# Nanobody design against a SpoVT-AbrB domain-containing protein from Bacillales

Target sequence: MHTKKINESGRVVIPKELLKIFQLQEGDYVDITHNETQIIIEPHRNHYVCAITGKITSEAIKVGEAWISKEGMKEIMAYMSGE

Starting nanobody, numbered sequentially along the chain: EVQLLESGGGLVQAGDSLRLSCAASGRTSGIDIMGWFRQAPGKEREFVAAILLDGGIKYYADSVKGRFTISRDNAKNTVYLQMNSLKPEDTAIYYCAALEIKKGAKGNGVKFRTYWGQGTQVTVSS

All structures and binding effects described here come from computation, not experiment.

## CDR3 and the target's helix

The first variant was L52R + I57E + L99G + F112Y. In the nanobody's CDR2, L52 lay against the target's I61 and V63, and I57 grazed I61. In CDR3, L99 met the target's M80, and F112 its I52 and I76. The variant came out far behind the starting design in the prediction, with no reliable placement on the target. Charges beside a nonpolar strand and the loss of a leucine side chain were both plausible costs.

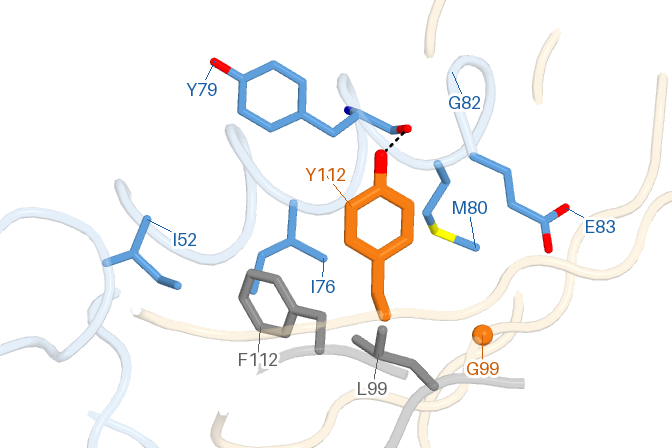
Nanobody mutations F112Y and L99G with the target's I52, I76, Y79 and M80, showing old side chains in gray, new ones in orange and target residues in blue. The close-ups each come from a single predicted structure, whose polar contacts are dashed; the description keeps to bonds found in a majority of the models.

D32G + I33V + L99E + F112R changed the same CDR3 positions along with CDR1, where D32 touched the target's V63 and I33 its V63 and M73. By the model, this variant was far less likely to bind than the start. It found no dependable orientation, perhaps because charged groups are costly to bury against isoleucine and methionine.

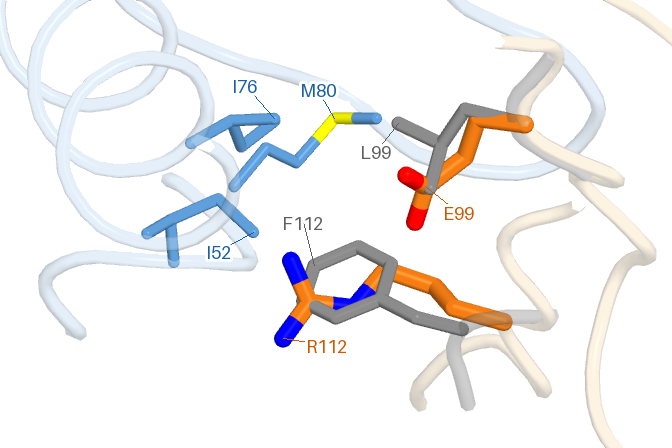
F112R and L99E, overlaid on the earlier design's pose, with the target's I52, I76 and M80.

In L52I + K103L + N108R, CDR2's L52 had met the target's I61 and V63, CDR3's K103 had rested on its E65, and N108 had no stable partner. This variant came out ahead in the prediction and became the current lead. The new I52 also reached the target's M73, L103 covered its E65 and A66, and the nanobody's Y59 gained its I61. R108 remained unengaged, so wider nonpolar contact was the likelier explanation.

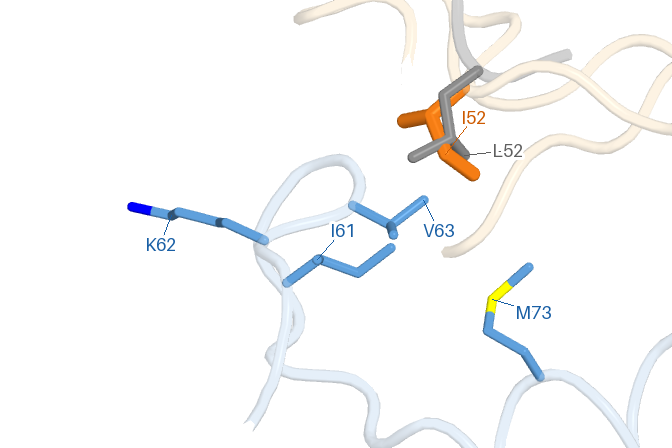
L52I with the target's I61, V63 and M73.

Y59L + L99F + F112N replaced CDR2's Y59, which lay on the target's I61 and M73, along with L99 at its M80 and F112 at its I52, I76 and Y79. The prediction put the variant far behind the current lead, and its position was uncertain. A small polar asparagine may have been a poor cover for the hydrophobic patch under F112.

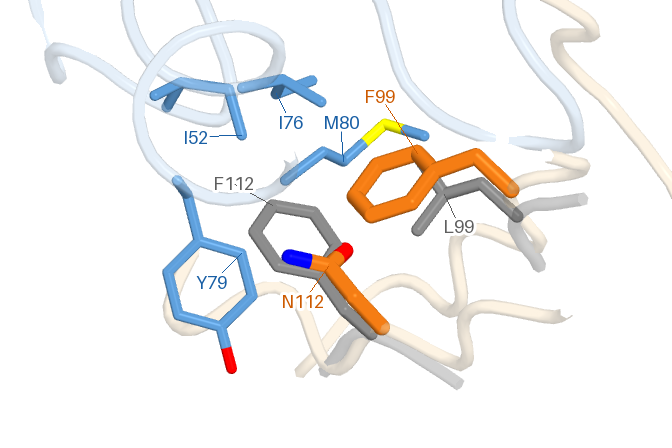
L99F and F112N with the target's I52, I76, Y79 and M80.

G109A + F112L paired a CDR3 glycine that had no lasting contact with the phenylalanine at the target's I52, I76 and Y79. The model rated it more likely to bind, and it took over as the current lead. A109 lay against the target's A51 and formed a backbone-to-backbone hydrogen bond with it, while R108 now bonded to the same residue's backbone and touched G54. L112 kept only the target's Y79, but L99 picked up its I76. Although some contacts elsewhere lapsed, a less flexible residue at 109 and a smaller one at 112 may together have let CDR3 settle against the target's loop.

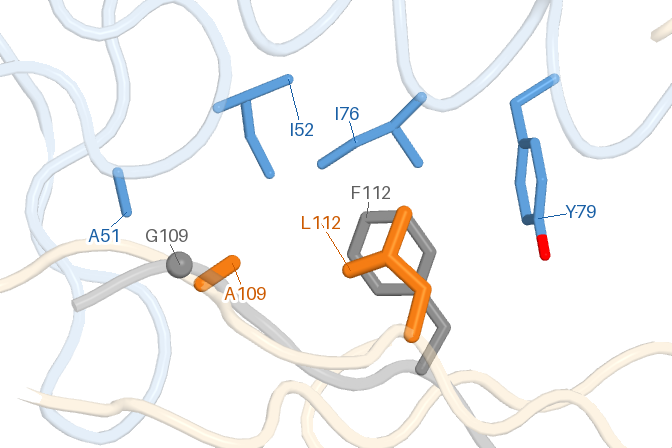
F112L and G109A with the target's A51, I52, I76 and Y79.

## The target's A51 loop and its V63 and A66 strands

Next came D32I + A50L + I52F + R108K. D32 had skimmed the target's V63 and G64, CDR2's A50 had met its M77, I52 its I61 and V63, and R108 its A51 and G54. This variant fell behind in the prediction. F52 spread onto the target's I68 and M73, but K108 kept only G54, and the framework's R45 and F47 lost hydrogen bonds to the target's E83 and S81. Lysine may have been unable to mimic arginine's broad hydrogen-bonding group, or the bulkier CDR2 may have shifted the nanobody.

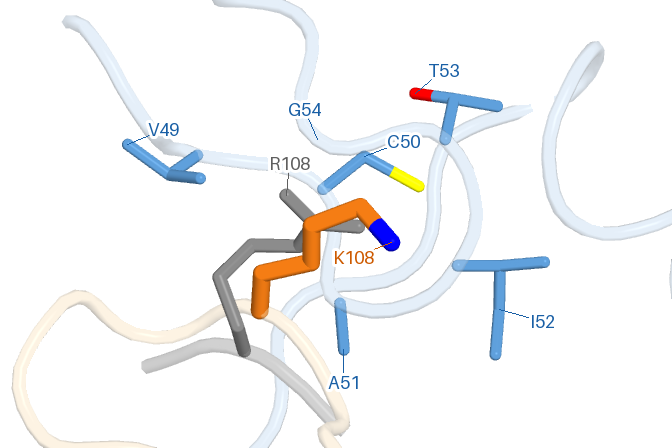
R108K with the target's A51, G54 and neighboring residues.

A97N + L103G + G107L lay wholly in CDR3, where A97 brushed the target's M80, L103 covered its E65 and A66, and G107 skimmed its V49 and A51. Binding was far less likely by the model, which could not place the variant with confidence. Removing one glycine and adding another could have reshaped the loop, besides deleting the leucine's contacts.

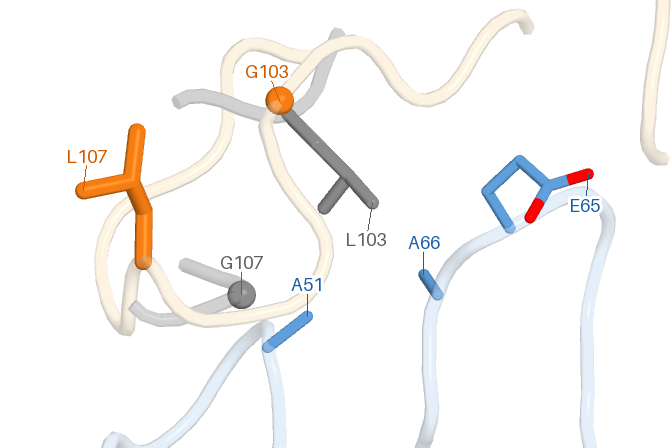
L103G and G107L, overlaid on the earlier design's pose, with the target's A51, E65 and A66.

I101V + R108L + A109S + L112R altered I101, which met the target's V63 and A66, the R108 and A109 pair at its A51, and L112 at its Y79. It finished far behind the current lead in the prediction, without a trustworthy pose. Leucine at 108 offered no side-chain hydrogen bond, and a charge at 112 probably suited the largely nonpolar surroundings poorly.

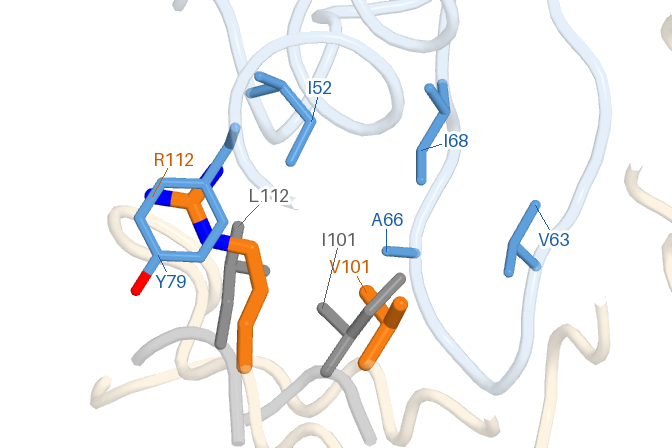
I101V and L112R with the target's I52, V63, A66 and Y79.

With L99F + I101F, aromatic rings replaced the leucine at the target's I76 and M80 and the isoleucine at its V63 and A66. The variant was less likely to bind, by the model. Both rings kept those partners, with F99 adding the target's Y79 and F101 its I68. However, the nanobody's F47 lost its hydrogen bond to the target's S81, and T114 lay less closely against its E83. The added bulk may have disturbed the fit along the helix.

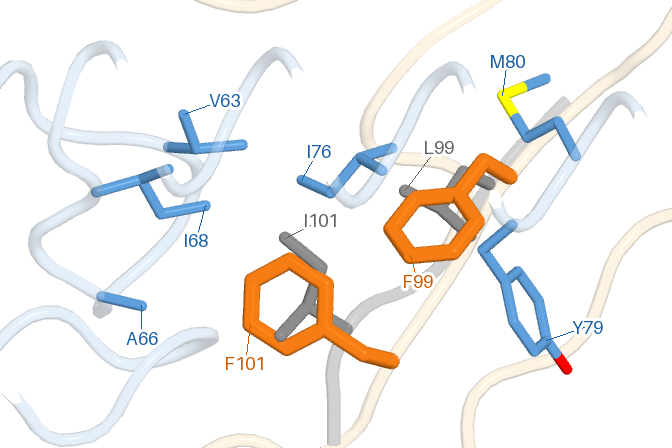
I101F and L99F with the target's V63, A66, I68, I76, Y79 and M80.

## CDR1, CDR2 and the edges of the interface

I33L + I52V + I57V + Y59M changed CDR1's I33, at the target's V63, and three CDR2 residues: I52 at its I61 and V63, I57 at its I61, and Y59 at its I61 and M73. The prediction placed this variant ahead, making it the current lead. L33 switched to the target's M77, which the nanobody's A50 released. V52 kept the target's V63, M59 kept its M73, V57 only grazed its I61, and D32 settled against its V63 and G64. A trimmer, still nonpolar CDR2 may have seated better, though no mutation could be credited alone.

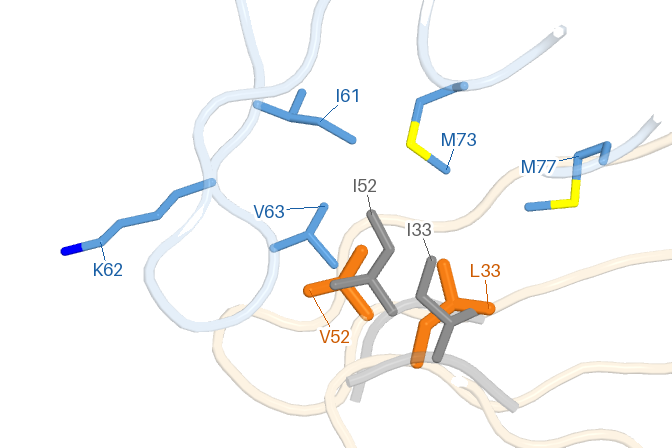
I52V and I33L with the target's I61, V63, M73 and M77.

In D54Y + A97P + A98L + T114S, CDR2's D54 had been marginally in touch with the target's K62, and CDR3's A97 and A98 with its M80. T114 had lain against the target's M80 and E83, hydrogen-bonding to the latter. The result was far behind in the prediction. P97 met the target's M80, but S114 made only glancing contacts and lost the hydrogen bond, while L33 and I101 let go of the target's M77 and A66, respectively. Proline and a larger neighbor may have distorted the base of CDR3.

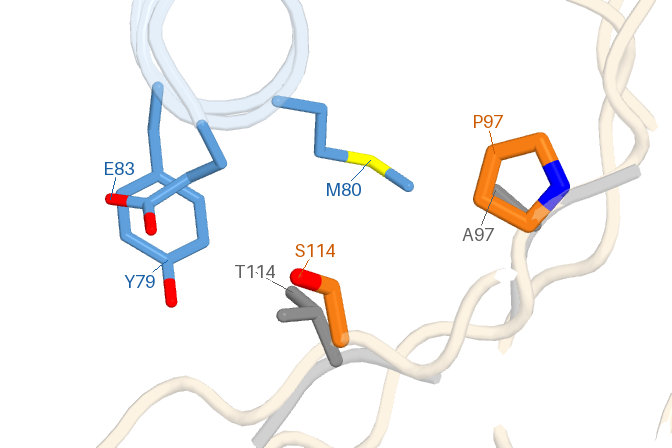
T114S and A97P with the target's Y79, M80 and E83.

L33I + M59S + R108H + A109I replaced the residues facing the target's M77, its M73 and, for the last two, its A51 loop. The model judged the variant far less likely to bind. I33 moved to the target's V63 and M73, while S59 and H108 had no persistent partners. I109 touched the target's A51 and I52 but lacked the backbone hydrogen bond, so the loss of polar anchoring at that loop probably contributed.

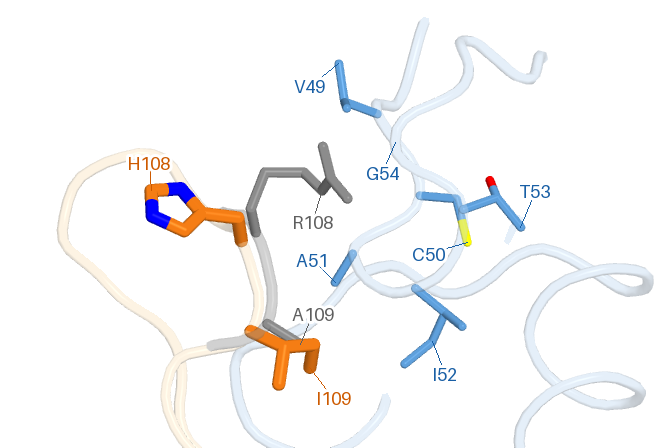
R108H and A109I with the target's A51, I52, G54 and neighboring residues.

M59Y + R108N + A109G + T114D restored starting residues at the contacts with the target's M73 and A51, and changed the threonine at its M80 and E83. It came out behind the current lead in the prediction. Y59 regained the target's I61, but N108 and G109 were disengaged. D114 bonded to the target's Y79 instead of E83, possibly repelled by the like charge. The result again suggested that the hold on the target's A51 was useful.

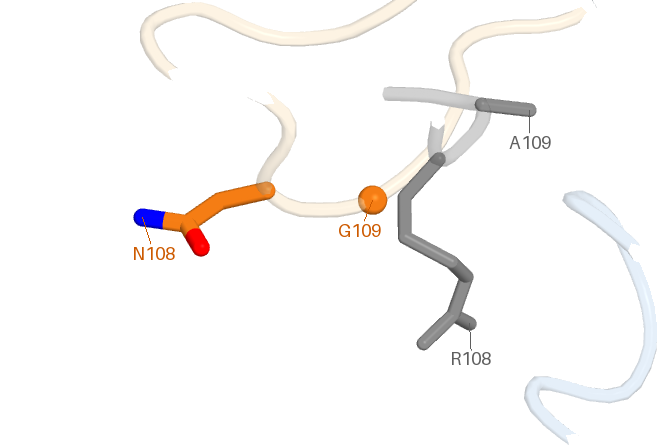
R108N and A109G, with the old nanobody overlaid on the new pose and no target residue near enough to draw.

D32Y + L99G changed the aspartate beside the target's V63 and G64 and the leucine on its I76 and M80. By the model, binding became far less likely. Y32 met the target's V63 and I76, whereas G99 made no lasting contact. The nanobody's I101 also left the target's V63 and A66, and R45 lost its bond to the backbone of the target's M80. Glycine probably left a cavity and loosened CDR3, although the tyrosine might also have displaced it.

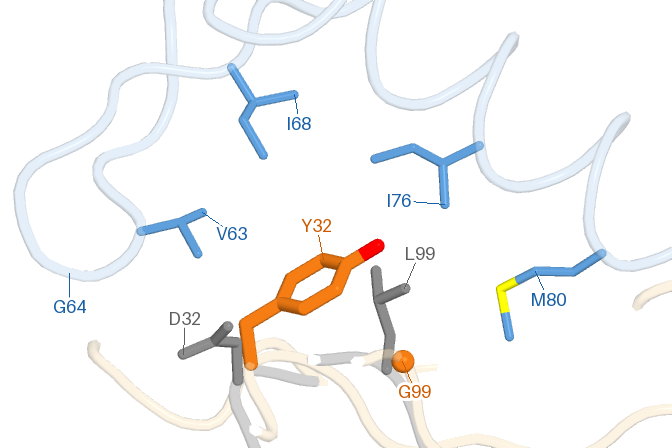
D32Y and L99G with the target's V63, G64, I76 and M80.

L33P + L103W + R108V + T114N reached across the interface: L33 had met the target's M77, L103 its E65 and A66, R108 its A51 and G54, and T114 its M80 and E83. The prediction left it far behind, with no convincing arrangement of the complex. Proline could have strained CDR1, and valine could not supply arginine's side-chain hydrogen bonding.

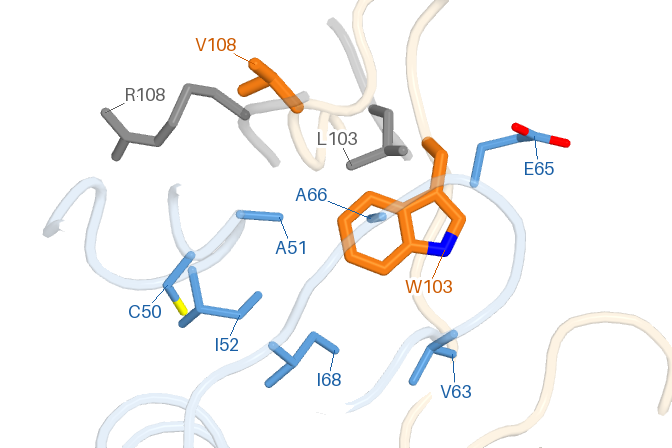
L103W and R108V with the target's A51, I52, E65 and A66.

## Nanobody position 52 and the target's V63

V52F + L103V + A109M altered V52 at the target's V63, L103 at its E65 and A66, and A109 at its A51. The model found this variant far less likely to bind. F52 spanned the target's I61, V63, M73 and M77, but V103 lost its E65, and M109 touched its A51 and I52 without the backbone bond. As with isoleucine earlier, a large residue at 109 may have held the two backbones apart.

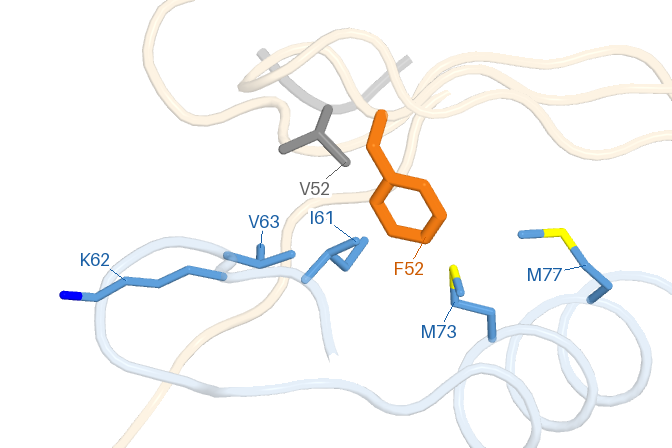
V52F with the target's I61, V63, M73 and M77.

V52I + A98P + L99S + I101V combined a change at that same V63 contact with changes to A98, near the target's M80, L99, on its I76 and M80, and I101, on its V63 and A66. It trailed far behind in the prediction, and its pose was unresolved. Isoleucine at 52 had served in earlier leads, so the proline and the polar residue at 99 were likelier causes.

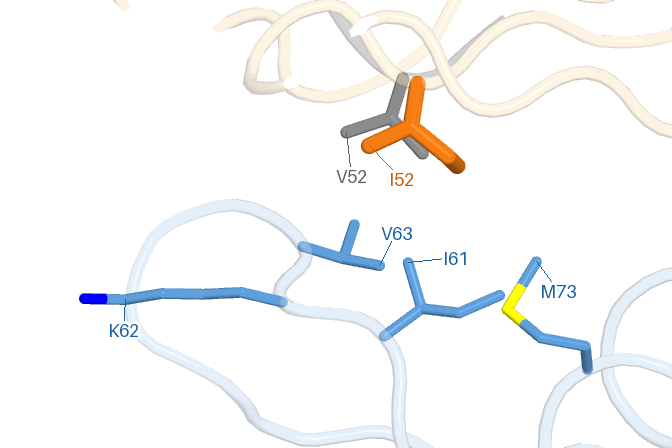
V52I with the target's I61, K62, V63 and M73.

In D32S + V52I + I101D + L112M, the old D32, V52 and I101 all bordered the target's V63, with D32 also at its G64 and I101 at its A66, while L112 met its Y79. This variant was far less likely to bind, by the model, and could not be reliably positioned. Burying an aspartate against valine and alanine was the most plausible cost.

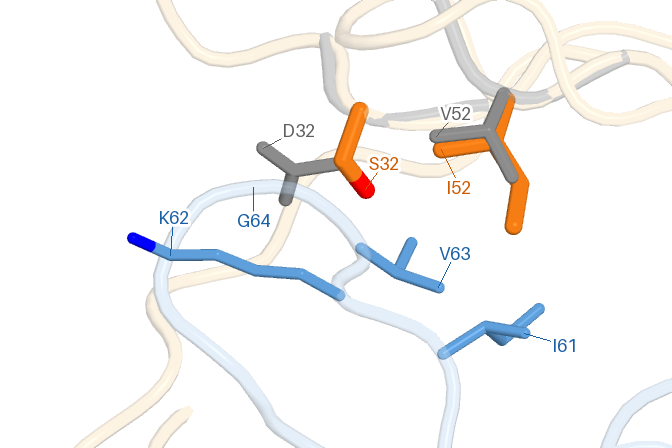
V52I and D32S, overlaid on the earlier design's pose, with the target's I61, K62, V63 and G64.

## The complex as a whole

The best design carried I33L + L52V + I57V + Y59M + K103L + N108R + G109A + F112L relative to the start. It came out far ahead of the starting nanobody in the prediction, although its modelled interface was only moderately confident.

Final sequence: EVQLLESGGGLVQAGDSLRLSCAASGRTSGIDLMGWFRQAPGKEREFVAAIVLDGGVKMYADSVKGRFTISRDNAKNTVYLQMNSLKPEDTAIYYCAALEIKLGAKGRAVKLRTYWGQGTQVTVSS

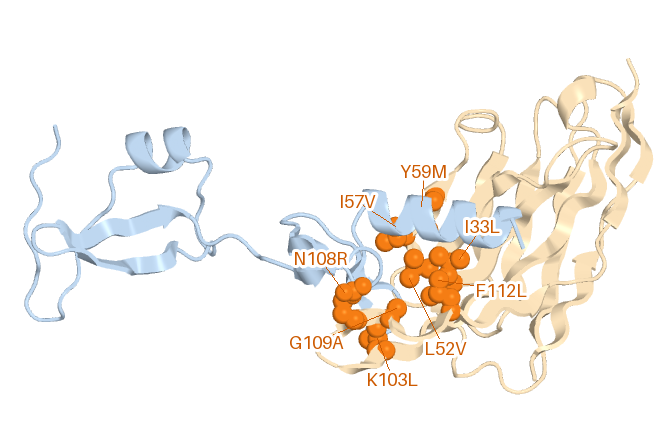
The final complex, with the target in pale blue, the nanobody in pale orange and side chains that differ from the start as orange spheres.

The predictions favored nonpolar cover for the target's helix, with the nanobody's L33 and F47 at M77, M59 at M73, L99 at I76 and M80, and L112 at Y79. The nanobody's F37 and W116 also enclosed the target's M80, and R45, T114 and W116 supplied hydrogen bonds around its E83. On the target's strands, the favored partners were aliphatic: V52 and I101 at V63, and I101 and L103 at A66. At the target's A51, the model preferred arginine at nanobody position 108 and a small alanine at 109, both bonding to the target's backbone.

Every mutation was tested in combination, so single-position preferences remained inferences. Within that limit, the predictions argued against charged or small polar residues at nanobody positions 99, 101 and 112, glycine at 99, bulk at 109, proline at the base of CDR3, and phenylalanine at 52, 99 or 101. They favored moderately sized hydrophobic side chains that left the hydrogen bonds at the target's A51 and E83 intact.